# Nanobody Replacements Against a DUF4926 Protein

A lone tyrosine, set in a loop beside a histidine, marks the site studied here on a bacterial DUF4926 domain-containing protein. The site's strands carry aliphatic and acidic side chains.

Target sequence: MKLLDIVALTEDLPEQQLCKGQVGTIVEVYDFENFEVEFVDLQGKTYAVETLSANQVIHLHYQRLSRSTK

Starting nanobody (VHH): EVQLVESGGGLVQPGGSLTLSCAASGFTSIIGVMAWYRQAPGKKRELVAYILSSGRIWYMKSVKGRFTISRDNAKNSVYLQMNSLRAEDTAVYYCAAQRLFEPDLYWGQGTLVTVSS

Every structure and outcome here is predicted, and none rests on a binding measurement. Each trial modifies the best design so far, called the parent sequence. Numbering is sequential along each chain rather than by an antibody scheme.

## Trial 1: Asp104 to Tyr

Problem: What follows when the binder's CDR3 Asp104 becomes Tyr?

Solution: Predicted affinity increases, and Tyr104 is kept. The starting nanobody cannot be placed reliably on the target, whereas this variant rests Tyr104 against target Tyr62. An aromatic ring plausibly suits that neighbour better than a carboxylate.

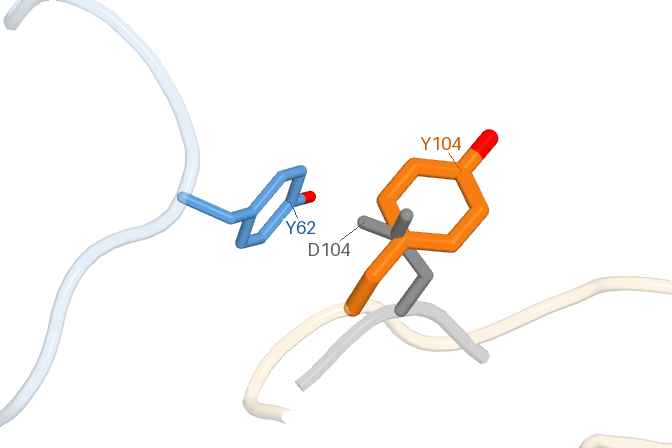
Asp104 to Tyr beside target Tyr62, with the old side chain gray, the new one orange and target residues blue. Each close-up shows one of several predicted models, with close polar atoms joined by dashes; the text follows the consensus of the predictions, so the two can differ.

## Trial 2: Arg56 to Asn, Pro103 to Leu

Problem: How does the binder fare with Asn56 in CDR2 and Leu103 in CDR3?

Solution: Predicted affinity decreases, so the parent sequence stands. Arg56 touches target Val27 and forms a salt bridge with Glu36, while Pro103 nestles against target Ile6, Leu60, His61 and Tyr62. The variant's placement is uncertain, and either replacement could be responsible.

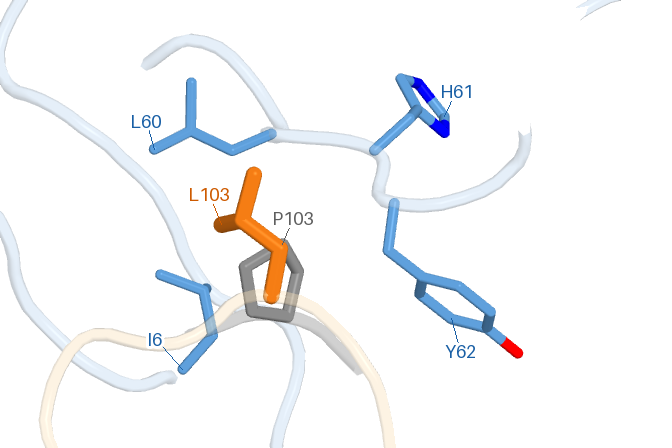
Pro103 to Leu, with target Ile6, Leu60, His61 and Tyr62.

## Trial 3: Ser54 to Gln

Problem: What does a longer polar side chain do at this CDR2 position?

Solution: It decreases predicted affinity and is dropped. Ser54 hydrogen-bonds to target Glu38. Glutamine may be too long for that spacing, though no dependable model shows where it sits.

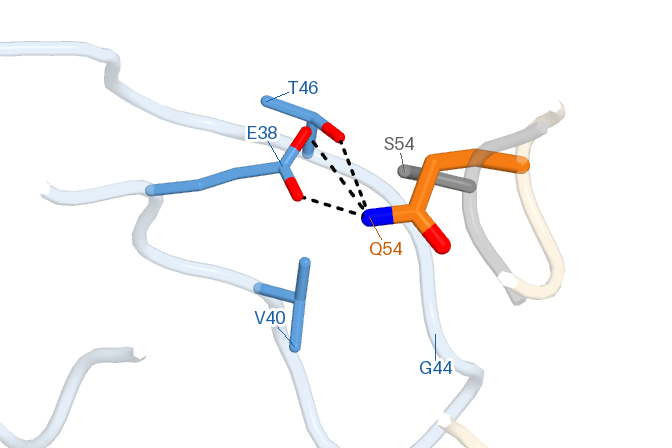
Ser54 to Gln, with target Glu38, Val40, Gly44 and Thr46.

## Trial 4: Phe101 to Trp

Problem: How does a larger ring in CDR3 compare?

Solution: Predicted affinity is about the same, and Phe101 stays. Both rings lie against target Val23, Val40, Asp41 and Leu42, suggesting that this largely hydrophobic patch accepts either.

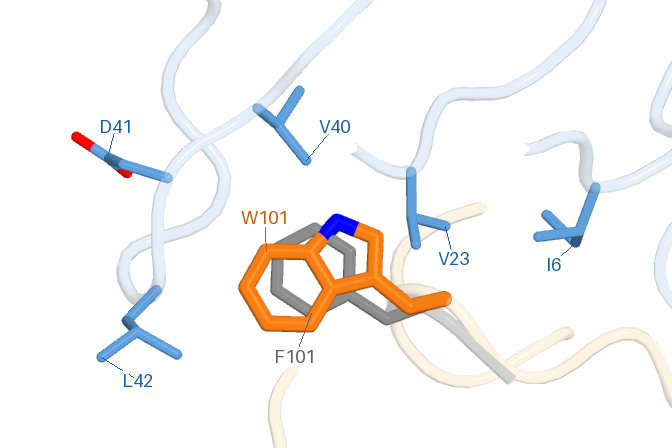
Phe101 to Trp, with target Ile6, Val23, Val40, Asp41 and Leu42.

## Trial 5: Ser54 to Asn, Pro103 to Leu

Problem: What comes of pairing Asn54 with Leu103 in the binder?

Solution: The pair decreases predicted affinity, and neither is kept. The pose becomes unreliable, perhaps through disturbing serine's bond to target Glu38, proline's fit against target Ile6 and the Tyr62 loop, or both.

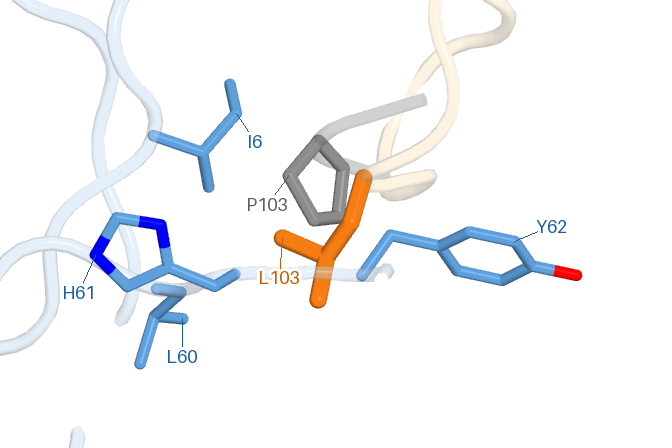
Pro103 to Leu near target Ile6, Leu60, His61 and Tyr62.

## Trial 6: Leu100 to Ile

Problem: Does the branching of this CDR3 side chain matter?

Solution: Predicted affinity holds roughly steady, so Leu100 remains. Leucine contacts target Leu42 and Gly44, while isoleucine contacts Val40 and Leu42, apparently an even trade.

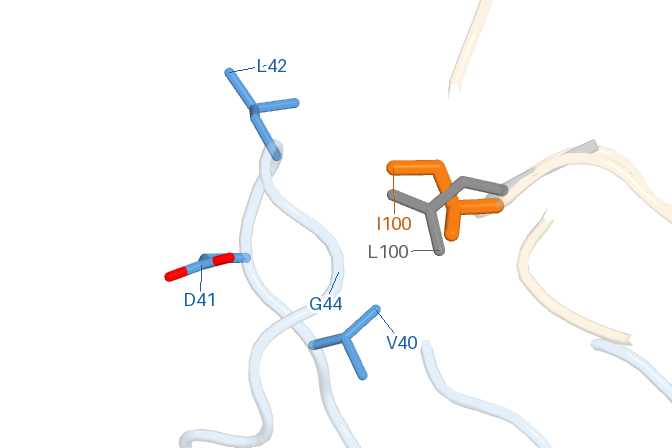
Leu100 to Ile, with target Val40, Asp41, Leu42 and Gly44.

## Trial 7: Trp58 to Ser

Problem: What happens when a small polar residue replaces this CDR2 ring?

Solution: Predicted affinity decreases, and Trp58 is retained. Its indole leans on target Leu3, providing a nonpolar surface that serine probably cannot match. The variant has no trustworthy pose.

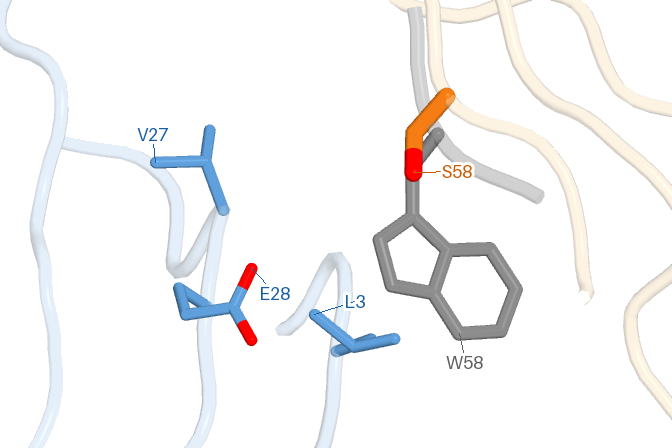
Trp58 to Ser, with target Leu3, Val27 and Glu28.

## Trial 8: Val33 to Leu

Problem: What is the effect of one more carbon at this CDR1 position?

Solution: The effect is a decrease in predicted affinity, leaving the parent sequence unchanged. Val33 already meets target Leu4, so leucine may crowd the contact, although its placement is uncertain.

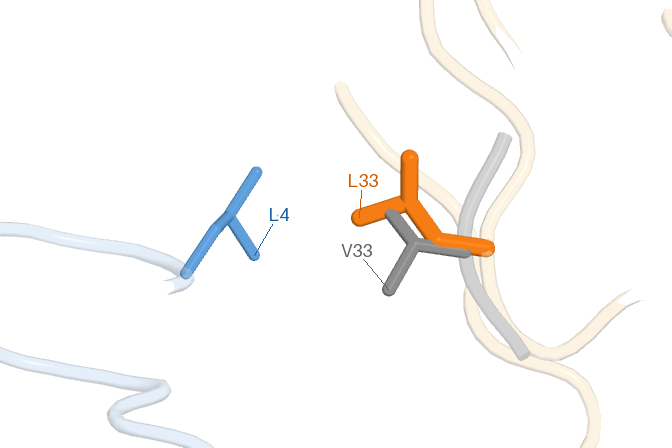
Val33 to Leu beside target Leu4.

## Trial 9: Ser53 to Gln, Gln98 to Asn

Problem: How do Gln53 in CDR2 and Asn98 in CDR3 perform together?

Solution: Predicted affinity increases, and both join the parent sequence. Ser53's hydrogen bond to the backbone of target Gly44 gives way to Gln53 packing against that glycine. Gln98 rests on target Ile6, which the shorter Asn98 only grazes. These contacts do not explain the gain, and this trial alone credits neither replacement.

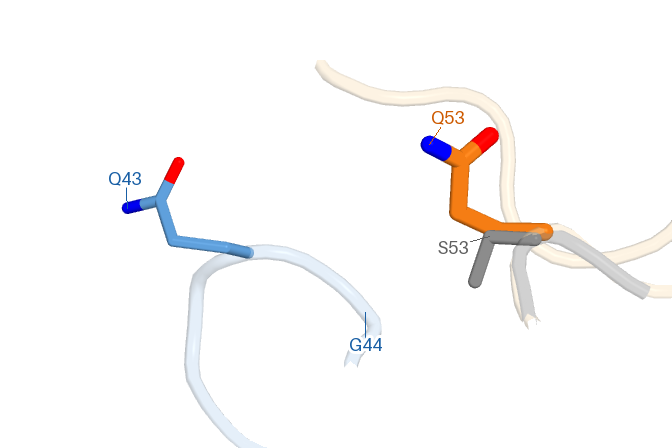
Ser53 to Gln, with target Gln43 and Gly44.

## Trial 10: Tyr50 to Trp, Tyr104 to Ser

Problem: What follows from replacing these tyrosines in CDR2 and CDR3?

Solution: Predicted affinity decreases sharply, and both tyrosines stay. Tyr50 contacts target Leu4 and Val27 and hydrogen-bonds to the Val27 backbone, while Tyr104 meets target Tyr62. Tryptophan lacks the hydroxyl and serine lacks the ring. Either loss could matter, and the variant cannot be placed with confidence.

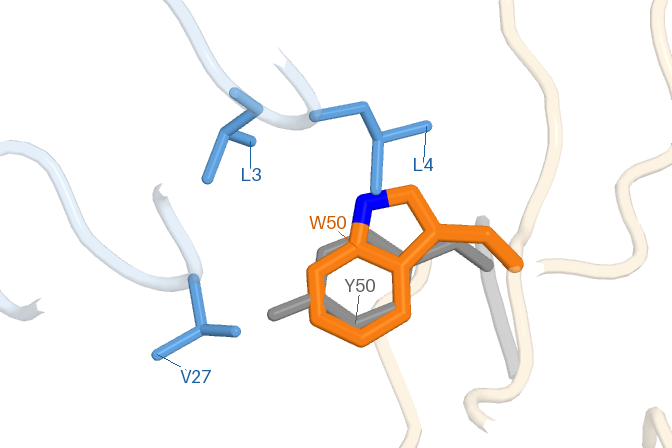
Tyr50 to Trp, with target Leu3, Leu4 and Val27.

## Trial 11: Ser54 to Asn, Trp58 to Tyr

Problem: How does the binder respond to these two CDR2 replacements?

Solution: A large decrease in predicted affinity rules the pair out. Asparagine may disturb the bond to target Glu38, and tyrosine may cover target Leu3 less well. With no reliable pose, both explanations are tentative.

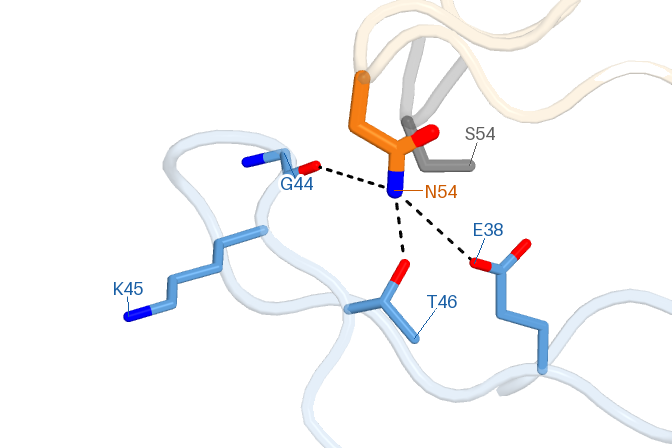
Ser54 to Asn, with target Glu38, Gly44, Lys45 and Thr46.

## Trial 12: Asn98 to Gln

Problem: What if binder position 98 returns to glutamine while Gln53 remains?

Solution: Predicted affinity decreases, so Asn98 stays. Glutamine restores fuller contact with target Ile6, yet this single replacement shows that asparagine is preferred here. The contacts do not reveal why.

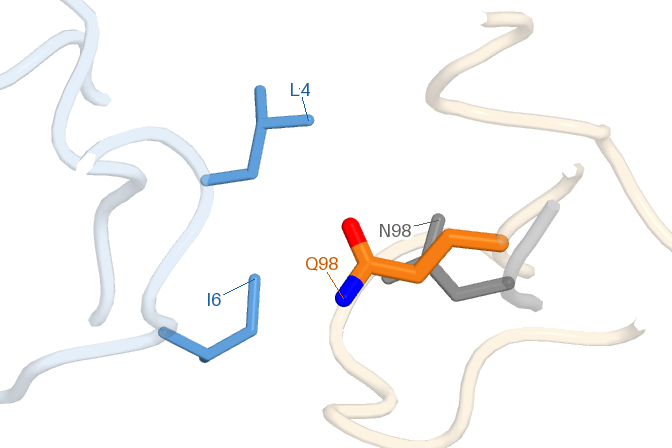
Asn98 to Gln, with target Leu4 and Ile6.

## Trial 13: Val33 to Ala

Problem: What does trimming this CDR1 side chain to a methyl group do?

Solution: It increases predicted affinity greatly, and Ala33 is carried forward. Like valine, alanine touches target Leu4. Since alanine outranks valine and valine outranks leucine, less bulk probably lets the surfaces settle together.

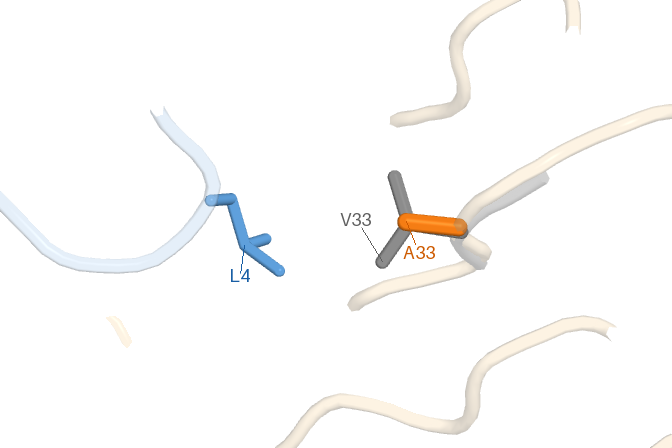
Val33 to Ala beside target Leu4.

## Trial 14: Leu100 to Phe

Problem: How does an aromatic residue fare at binder position 100?

Solution: Predicted affinity decreases steeply, and Leu100 stays. Phenylalanine keeps the contacts with target Leu42 and Gly44 and adds Val40. Elsewhere, binder Ile30 leaves target Gln43, and target Gly44 loses both its contact with binder Gln53 and its backbone hydrogen bond with binder Ser54. The ring may wedge this target loop away.

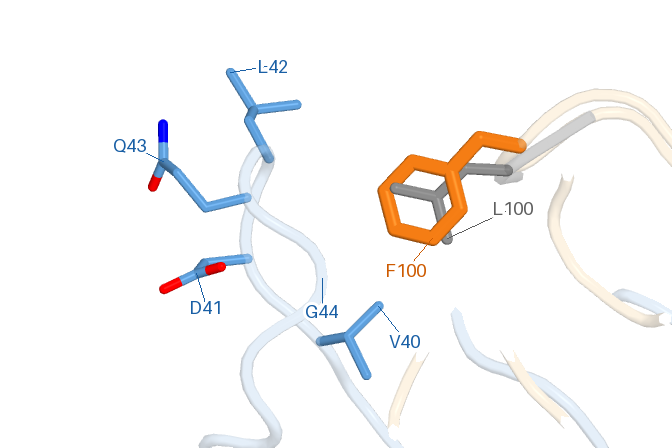
Leu100 to Phe, with target Val40, Asp41, Leu42, Gln43 and Gly44.

## Trial 15: Phe101 to Tyr

Problem: What comes of adding a hydroxyl to this CDR3 ring?

Solution: The result is a large decrease in predicted affinity, so Phe101 remains. Tyrosine hydrogen-bonds to the backbones of target Val23 and Val40 and reaches Gly24, but leaves Asp41 and Leu42. Binder Leu100 shifts from target Gly44 to Val40, and binder Ser54 loses its backbone bond to Gly44. Because tryptophan is tolerated, the hydroxyl is a likelier cause than size alone.

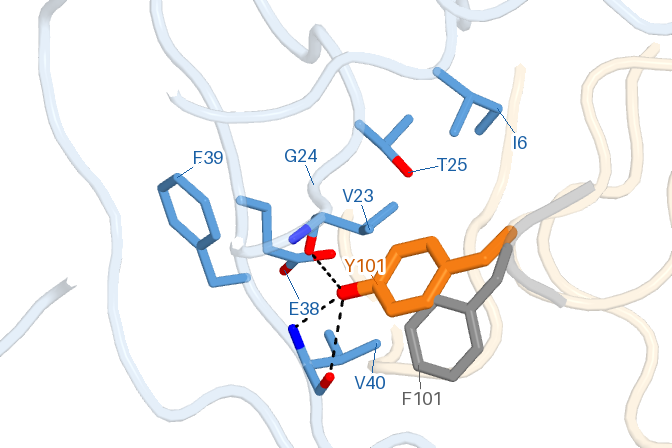
Phe101 to Tyr, with target residues including Val23, Gly24 and Val40.

## Trial 16: Arg56 to Tyr, Pro103 to Asn

Problem: How does the binder fare with Tyr56 and Asn103?

Solution: Predicted affinity decreases greatly, and neither is adopted. Tyr56 still touches target Val27 but trades the Glu36 salt bridge for a hydrogen bond to Glu28. Asn103 hydrogen-bonds to target His59 and the backbones of Ile6 and Leu60, but lacks proline's contacts with His61 and Tyr62. Binder Tyr104 also leaves target Tyr62, and binder Ser54 loses its backbone bond to target Gly44. The new bonds apparently fail to compensate, though neither replacement can be singled out.

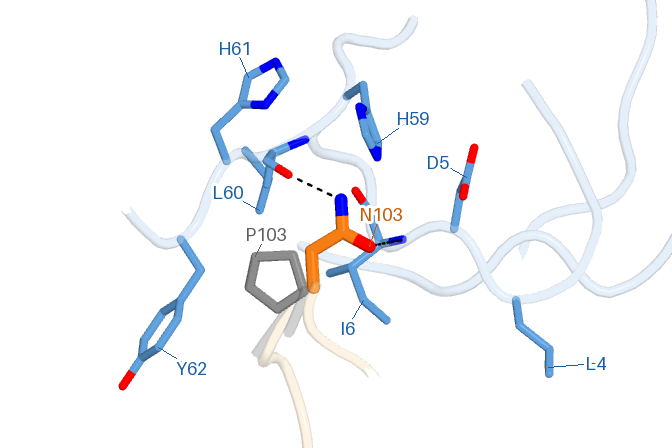
Pro103 to Asn, with target residues including Ile6, His59, Leu60, His61 and Tyr62.

## Trial 17: Ser54 to His

Problem: What happens with an imidazole at binder position 54?

Solution: Predicted affinity decreases sharply, and Ser54 stays. Histidine keeps a hydrogen bond to target Glu38 but loses the backbone bond with Gly44. Binder Arg56 loses its salt bridge to target Glu36, and binder Leu100 parts from target Leu42 and Gly44. As with glutamine, extra bulk seems hard to accommodate.

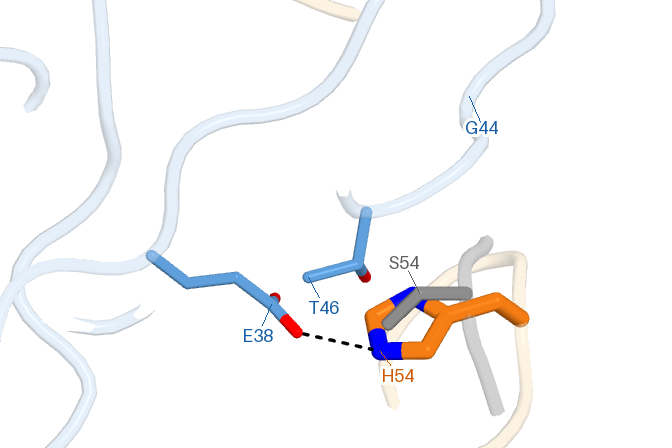
Ser54 to His, with target Glu38, Gly44 and Thr46.

## What the target wants

The best design, from trial 13, carries Val33 to Ala, Ser53 to Gln, Gln98 to Asn and Asp104 to Tyr. Its predicted affinity is far above that of the start, and its interface is modelled with confidence.

Final sequence: EVQLVESGGGLVQPGGSLTLSCAASGFTSIIGAMAWYRQAPGKKRELVAYILQSGRIWYMKSVKGRFTISRDNAKNSVYLQMNSLRAEDTAVYYCAANRLFEPYLYWGQGTLVTVSS

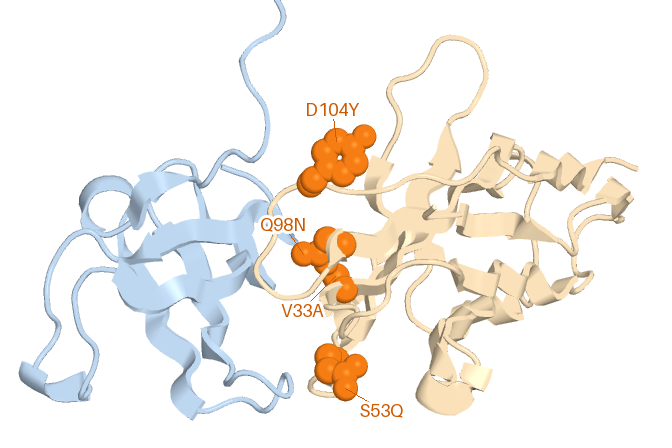
The final complex, with the target pale blue, the binder pale orange and side chains that differ from the start as orange spheres.

In CDR3, the predictions favor an aliphatic residue at 100 against target Leu42, Phe or Trp at 101 against target Val23 and Val40, and Tyr104 against target Tyr62. They also prefer Asn to Gln at 98. Small side chains suit two other binder positions: Ala33 facing target Leu4, and Ser54 bonding to target Glu38 and Gly44. Binder Trp58 covers target Leu3, which framework Leu47 also touches.

Keeping the binder's backbone-bonding Tyr50, positively charged Arg56 and compact Pro103 also appears favorable, although these are tested only in pairs. The predictions disfavor bulk at 33 and 54, Ser at 58, Phe at 100 and Tyr at 101, and they warn against gaining local contacts at the expense of neighbouring ones.